A nanobody against ribosomal protein eS10

The starting design was a nanobody that lay across the β-strands and adjoining loops of the eukaryotic small ribosomal subunit protein eS10. All structures and outcomes here came from a structural model, and are plausible predictions that no experiment has checked.

Target sequence: MLMPKKNWVAIYELLFKEGVMVAKKDVHMPKHPELADKNVPNLHVMKAMQSLKSRGYVKEQFAWRHFYWYLTNEGIQYLRDYLHLPPEIVPATLRRSRPETGRPRPKGLEGE

Starting nanobody: QVQLQESGGGLVQAGGSLRLSCTTSGFTFRIITMSWFRQAPGEEREFVGAIEARSGVIYYADSVKGRFTISRDNAKNTFYLQMNSLKTEDTAVYYCAAQAFSGDGRSLLEYWGQGTQVTVSS

The two are predicted to dock like this:
Amino acid sequence: MLMPKKNWVAIYELLFKEGVMVAKKDVHMPKHPELADKNVPNLHVMKAMQSLKSRGYVKEQFAWRHFYWYLTNEGIQYLRDYLHLPPEIVPATLRRSRPETGRPRPKGLEGE
Amino acid sequence: QVQLQESGGGLVQAGGSLRLSCTTSGFTFRIITMSWFRQAPGEEREFVGAIEARSGVIYYADSVKGRFTISRDNAKNTFYLQMNSLKTEDTAVYYCAAQAFSGDGRSLLEYWGQGTQVTVSS
């Protein structure tokens, strides 16, 4: 399948930022809900994820009409390189969900 | 610890309405998808509908479209299923479920509530 580079980049950016991609298994869905403003078809998301899965960059789960793809460690490194990101940037799935308060941070923080 | 707790089940006559609630707690990472399922005795568990947490998009099984409505109240950590125009074939135990990462962030898991009985009498 031919896919514009802008679509590859948009899909990879979303996947890296969030650490997980979700798509309904629905060939009639013309645009992926989280990328509709960029006109990215749902099929392009599914095909990009299939490509990453075959190379070991994501794991795939299917549950009740939805695919879930989440980055492996190898996938994080691949997308960071593809997107030209610094090595300290990590996906949301590696950042724990807790309040940002005045609590002390671990010693040795850097990259601010 | 992670918990999903359904409530709001009961006995209702055909054509009636009922609202189910699912309260979530204890999730370390953001929930990815919230779903409703149902299971009648002797049947396989059946998808009813889901909401994708990031996009807000809601999907329904064909058998309930137009009669059931999913909504949520993030301030209360509560996920709802409004059931209208109920039919006897809607009788089942209703479960809420979540797709979310485990507490160590390394696994995407399915979390399930205990279920709430809905009985629709003719």

Residues are numbered sequentially along each chain, without an antibody scheme. The binder's Ile32, Thr33, Gln99 and Leu108 gathered around target Tyr68, while its framework residues Phe37, Phe47 and Trp112 met target Trp64. CDR2 reached toward the target loop bearing Pro33 and Glu34, and binder Arg30 and Arg54 formed salt bridges with target Glu18.

Trial 1. With p.Tyr59Arg in CDR2, predicted binding was far weaker than for the parent, meaning the best design so far. The tyrosine had rested against target Lys24, Met29 and His66, and the variant could not be placed reliably. Losing the ring and bringing a positive charge near Lys24 may both have hurt.

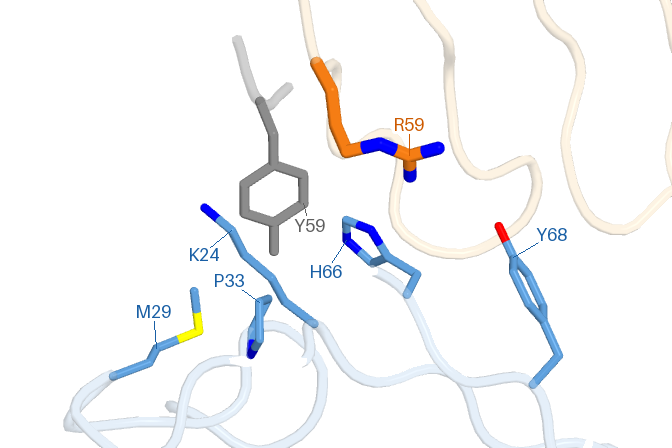
The p.Tyr59Arg site, with the old side chain gray, the new one orange, and target Lys24, Met29, Pro33, His66 and Tyr68 blue. Here and below, any dashes link polar atoms that lie close in one sampled model; the description keeps to bonds found in a majority of the models.

Trial 2. The CDR2 substitution p.Glu52Arg left predicted binding about the same. Glutamate had hydrogen-bonded to target His66 while lying close to the like charge of target Glu34. Arginine paired with Glu34 and touched target Val22, but the His66 bond went, as did binder Arg54's bond to the target Val20 backbone. Gains and losses presumably cancelled, and the parent stayed.

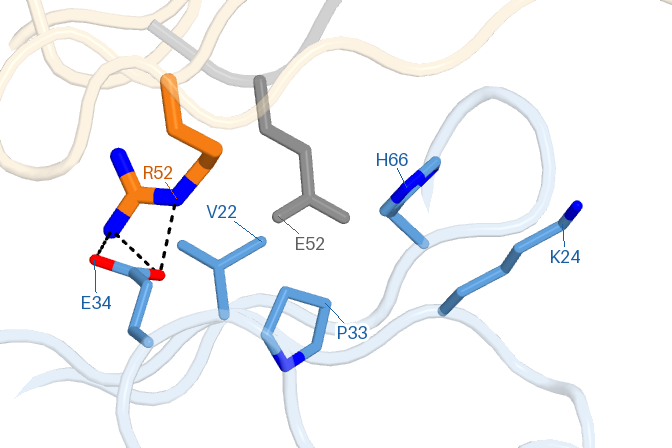
The p.Glu52Arg site with target Val22, Lys24, Pro33, Glu34 and His66.

Trial 3. The modelled interface deteriorated with p.Glu110Phe in CDR3. Glutamate had only grazed target Ala63 and Trp64, yet the variant had no dependable binding position. Such light contacts did not explain the loss.

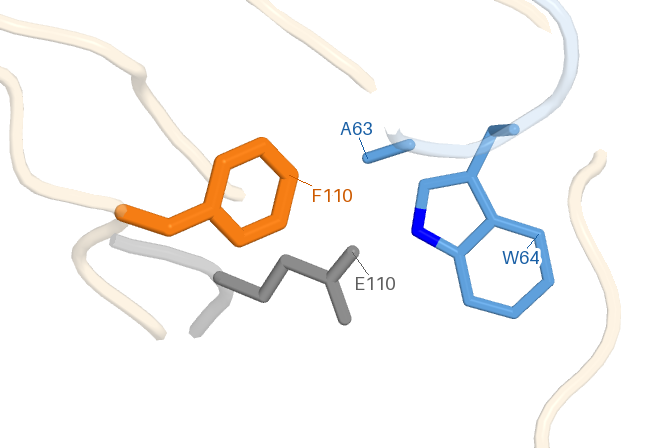
The p.Glu110Phe site beside target Ala63 and Trp64.

Trial 4. After p.Arg54Ser in CDR2, predicted binding was essentially unchanged. Arginine had formed salt bridges with target Glu18 and Glu34 and a hydrogen bond to the Val20 backbone, whereas serine merely touched Glu34. The binder shifted, bringing its Phe29 onto target Thr93, which may have compensated. The parent kept its arginine.

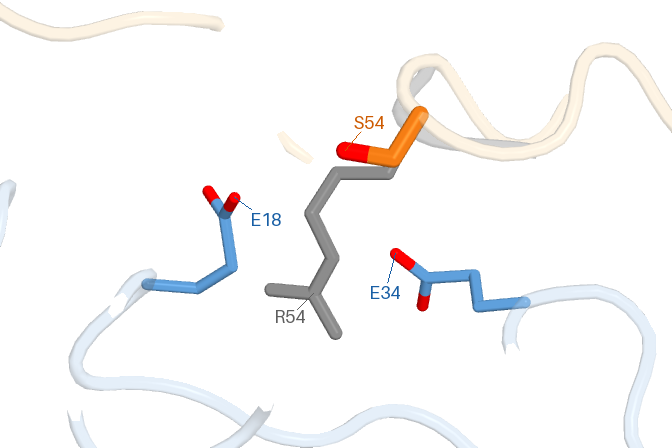
The p.Arg54Ser site with target Glu18 and Glu34, the old binder superposed on the new pose.

Trial 5. Next door, p.Ser55Lys made predicted binding much weaker. Serine had just brushed target Pro33 and Glu34, and with lysine no convincing complex emerged. Although the nearby glutamate offered a charge partner, a long, charged side chain apparently suited this spot poorly.

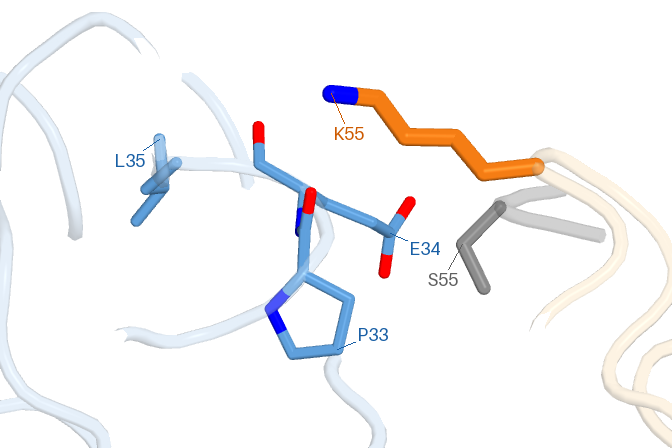
The p.Ser55Lys site near target Pro33, Glu34 and Leu35.

Trial 6. The modelled interface was no better or worse for p.Glu52Phe. The ring lay against target Val22 and His66, removing both the charge conflict with Glu34 and the hydrogen bond to His66. With acidic, basic and aromatic residues faring alike, this position looked tolerant, and glutamate remained.

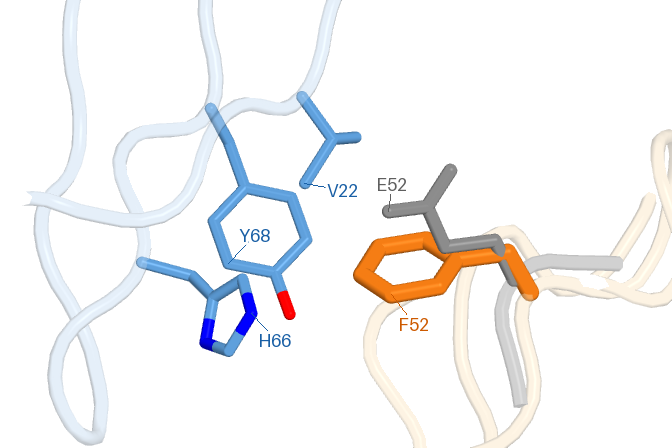
The p.Glu52Phe site with target Val22, His66 and Tyr68, the old binder superposed on the new pose.

Trial 7. With p.Ile32Leu in CDR1, predicted binding was far stronger. Isoleucine had packed only against target Tyr68, while leucine also reached Val20 and Val22. Moving the branch one carbon outward probably fitted this hydrophobic patch better. As the binder resettled, its Glu52 also moved clear of target Glu34, though its Thr33 stopped packing against Tyr68. This variant became the parent.

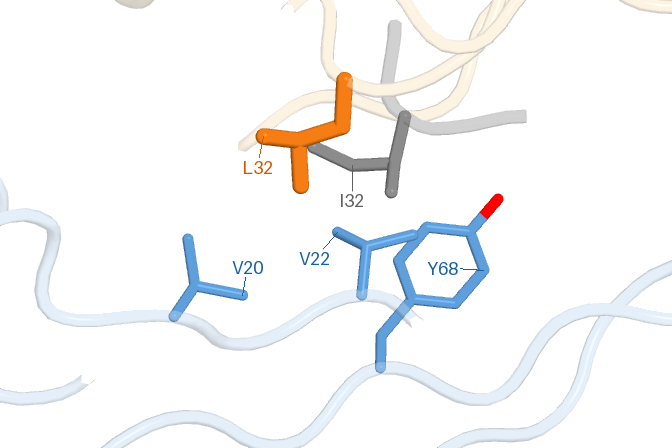
The p.Ile32Leu site with target Val20, Val22 and Tyr68.

Trial 8. The CDR3 substitution p.Leu108Phe improved the modelled interface. Leucine had contacted target Gln61, Tyr68 and Tyr70, with a backbone hydrogen bond to Gln61. Phenylalanine gave up that bond and Tyr70 to cover Gln61, Ala63 and Tyr68. Binder Thr33 and Phe101 also settled onto Tyr68, suggesting that tighter packing around this ring outweighed the losses, which included binder Arg54's salt bridge to target Glu18. The substitution was carried forward with Leu32.

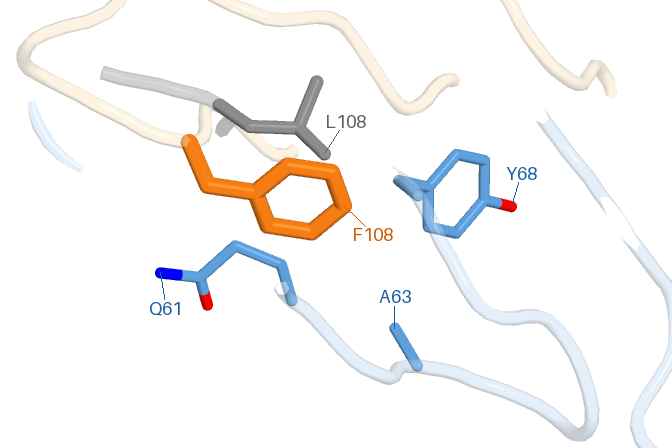
The p.Leu108Phe site with target Gln61, Ala63 and Tyr68, the old binder superposed on the new pose.

Trial 9. Predicted binding weakened sharply with p.Thr33Pro in CDR1. Threonine had both touched and hydrogen-bonded to target Tyr68, and the proline variant found no reliable placement. Proline restricts the backbone and lacks an amide hydrogen, so it may have distorted the stretch carrying binder Leu32.

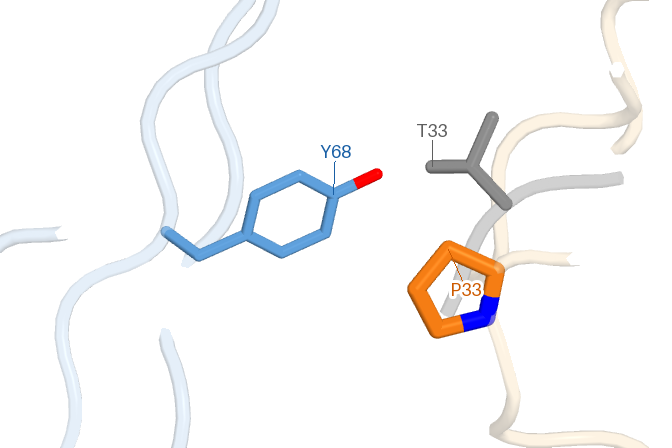
The p.Thr33Pro site beside target Tyr68.

Trial 10. Also in CDR1, p.Phe29Thr caused the modelled interface to deteriorate greatly. Neither residue held a consistent contact with the target, but the binder moved, separating its Leu32 from target Val20 and loosening its Thr33 from target Tyr68. The effect was probably indirect, with the phenylalanine supporting the shape of CDR1.

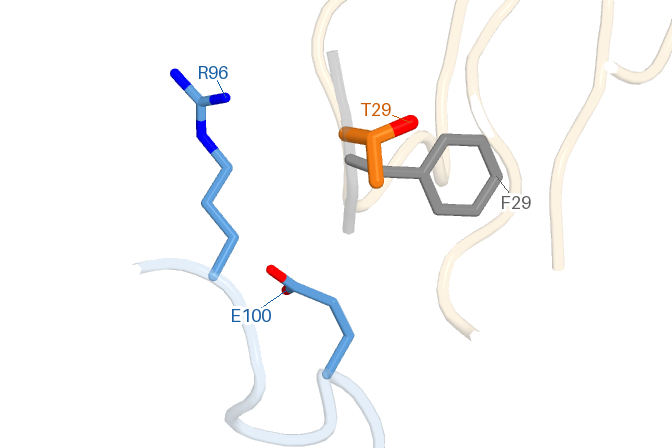
The p.Phe29Thr site with target Arg96 and Glu100.

Trial 11. The reversion p.Leu32Ile gave far weaker predicted binding. Isoleucine retained target Val22 and Tyr68 but lost Val20, and in the shifted complex binder Phe101 left target Gln61 and Trp69. The preference for leucine thus held with either residue tried so far at binder position 108, pointing to side-chain shape over hydrophobicity alone.

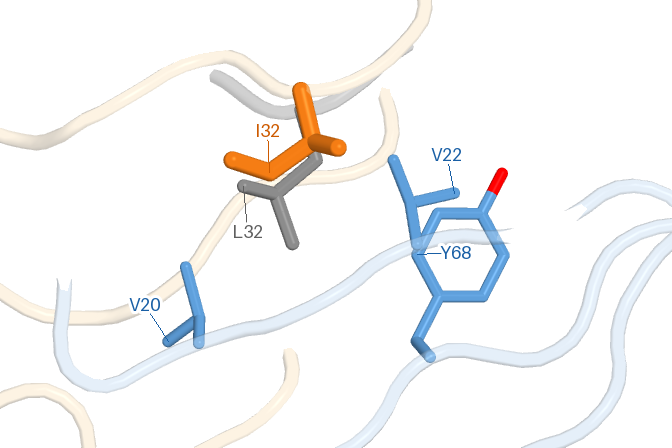
The p.Leu32Ile site with target Val20, Val22 and Tyr68.

Trial 12. In CDR3, p.Gly105Leu made no appreciable difference to predicted binding. Glycine had skimmed target Lys59 and Tyr70, and leucine found no lasting partner. Neighbouring contacts were exchanged, with binder Phe101 gaining target Thr93 but losing Gln61 and Tyr68. The extra bulk seemed to have nothing to fill, and it was not kept.

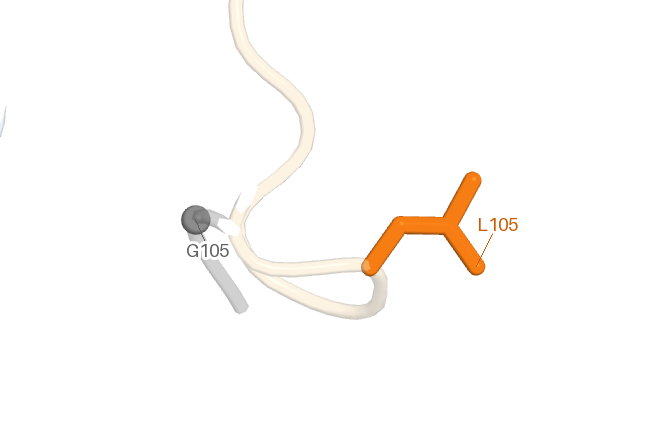
The p.Gly105Leu site, the old binder superposed on the new pose, with no target residue near enough to draw.

Trial 13. Predicted binding was weaker with p.Ser102Tyr in CDR3. Serine had lain at the fringe of target Tyr70 and Glu100, and tyrosine made no persistent contact. The binder shifted, but the contacts offered no clear cause for the decline.

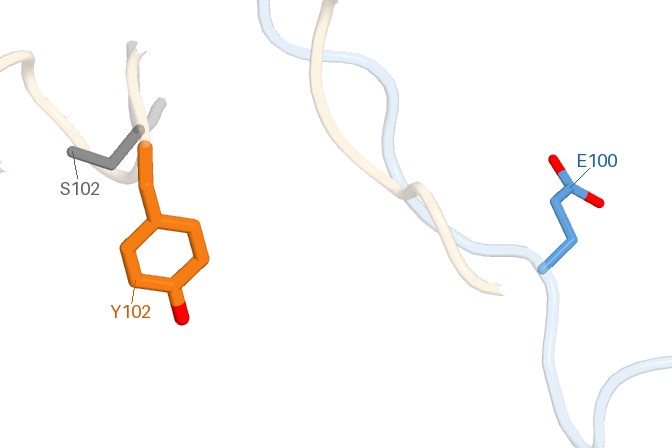
The p.Ser102Tyr site near target Glu100.

Trial 14. With p.Phe108Ser, the modelled interface deteriorated severely. Serine made hydrogen bonds to target Gln61 and Tyr70, but the ring's packing against Gln61, Ala63 and Tyr68 vanished, and binder Leu32 came away from target Val20 and Val22. The new polar contacts apparently could not replace a large nonpolar surface.

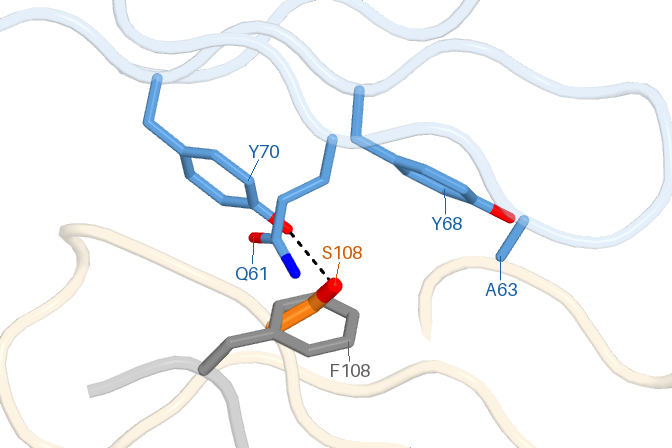
The p.Phe108Ser site with target Gln61, Ala63, Tyr68 and Tyr70.

Trial 15. Back in CDR2, p.Ser55Asp left predicted binding much weaker. In this parent serine rested on target Pro33, and the variant could not be positioned with confidence. Repulsion from target Glu34 may have contributed, but since lysine also fared badly, a need for a small, neutral residue was the simpler reading.

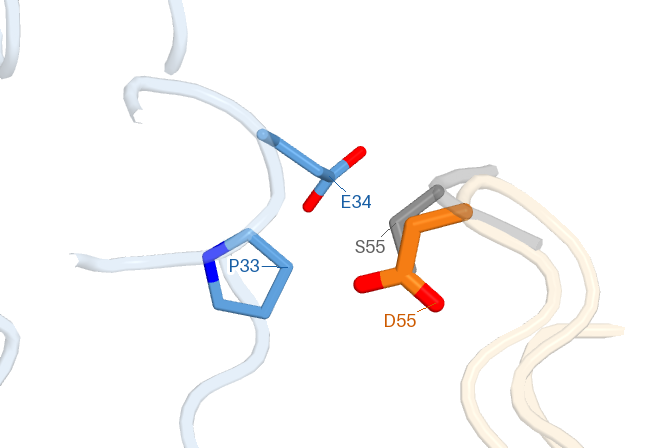
The p.Ser55Asp site beside target Pro33 and Glu34.

Trial 16. The modelled interface improved with p.Thr33Val. Replacing the hydroxyl with a methyl removed the hydrogen bond to target Tyr68, but preserved packing there and added target His66. Binder Arg54 also regained its salt bridge to target Glu18. A nonpolar side chain of threonine's shape probably suited the two rings better, and this variant became the parent.

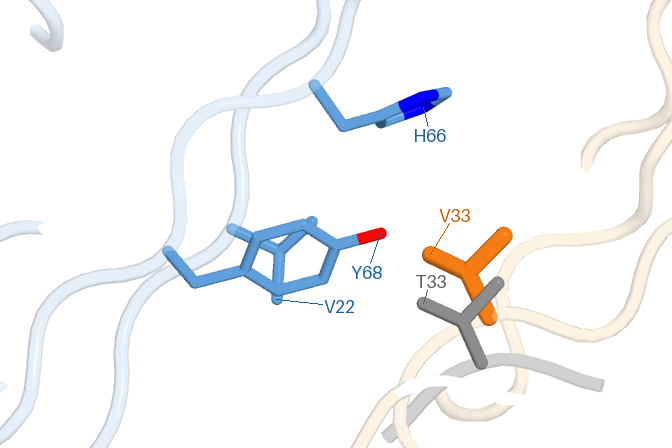
The p.Thr33Val site with target Val22, His66 and Tyr68.

Trial 17. The substitution p.Glu110Gln weakened predicted binding. In this parent the binder's glutamate hydrogen-bonded to target Trp64, whereas glutamine only leaned against it, and binder Phe101 lost target Gln61, Tyr68 and Trp69. Taken with the phenylalanine result, this suggested that the carboxylate helped position CDR3.

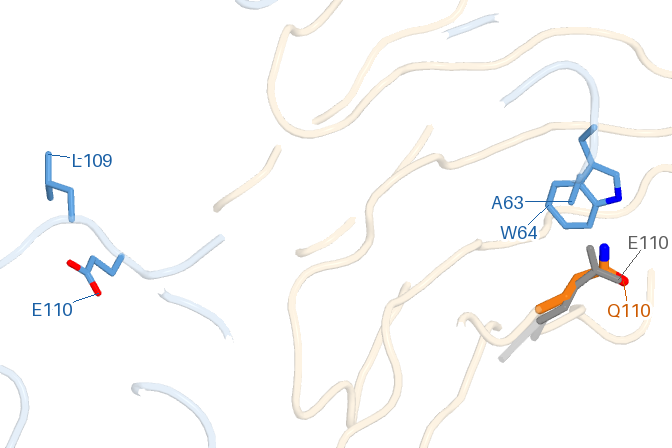
The binder's p.Glu110Gln site with the target's Ala63, Trp64, Leu109 and Glu110.

The best design overall was that of trial 16, p.Ile32Leu/p.Thr33Val/p.Leu108Phe. Its interface was modelled with confidence, and its predicted binding was far stronger than that of the starting design.

Final nanobody: QVQLQESGGGLVQAGGSLRLSCTTSGFTFRILVMSWFRQAPGEEREFVGAIEARSGVIYYADSVKGRFTISRDNAKNTFYLQMNSLKTEDTAVYYCAAQAFSGDGRSFLEYWGQGTQVTVSS

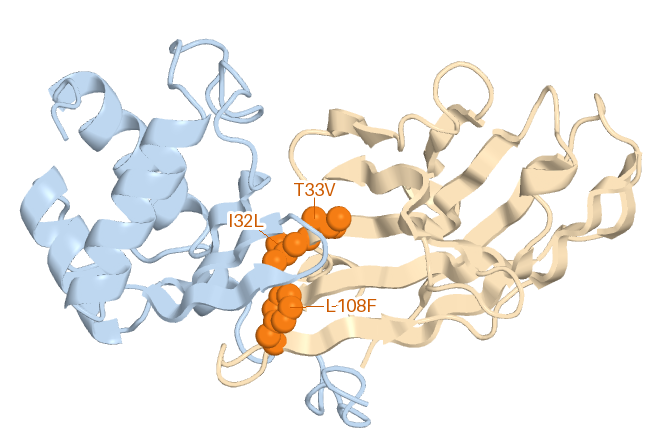
The whole final complex, with the target pale blue, the binder pale orange and the side chains that differ from the start as orange spheres.

Against this target, the predictions favor close nonpolar packing around Tyr68 and its neighbours on the strands. In the binder, that means leucine at 32 to reach target Val20 and Val22, valine at 33 against target His66 and Tyr68, and phenylalanine at 108 over target Gln61, Ala63 and Tyr68, with binder Phe101 alongside. Around this core they favor keeping the binder's aromatic Tyr59 and Phe29, its small Ser55, and its Glu110, which joined framework Phe37 and Trp112 at target Trp64. Binder positions 52, 54 and 105 accepted the changes tried without benefit. The choices to avoid, on these predictions, are isoleucine at 32, proline at 33, a charged residue of either sign at 55, tyrosine at 102 and a small polar residue at 108, even one that adds hydrogen bonds.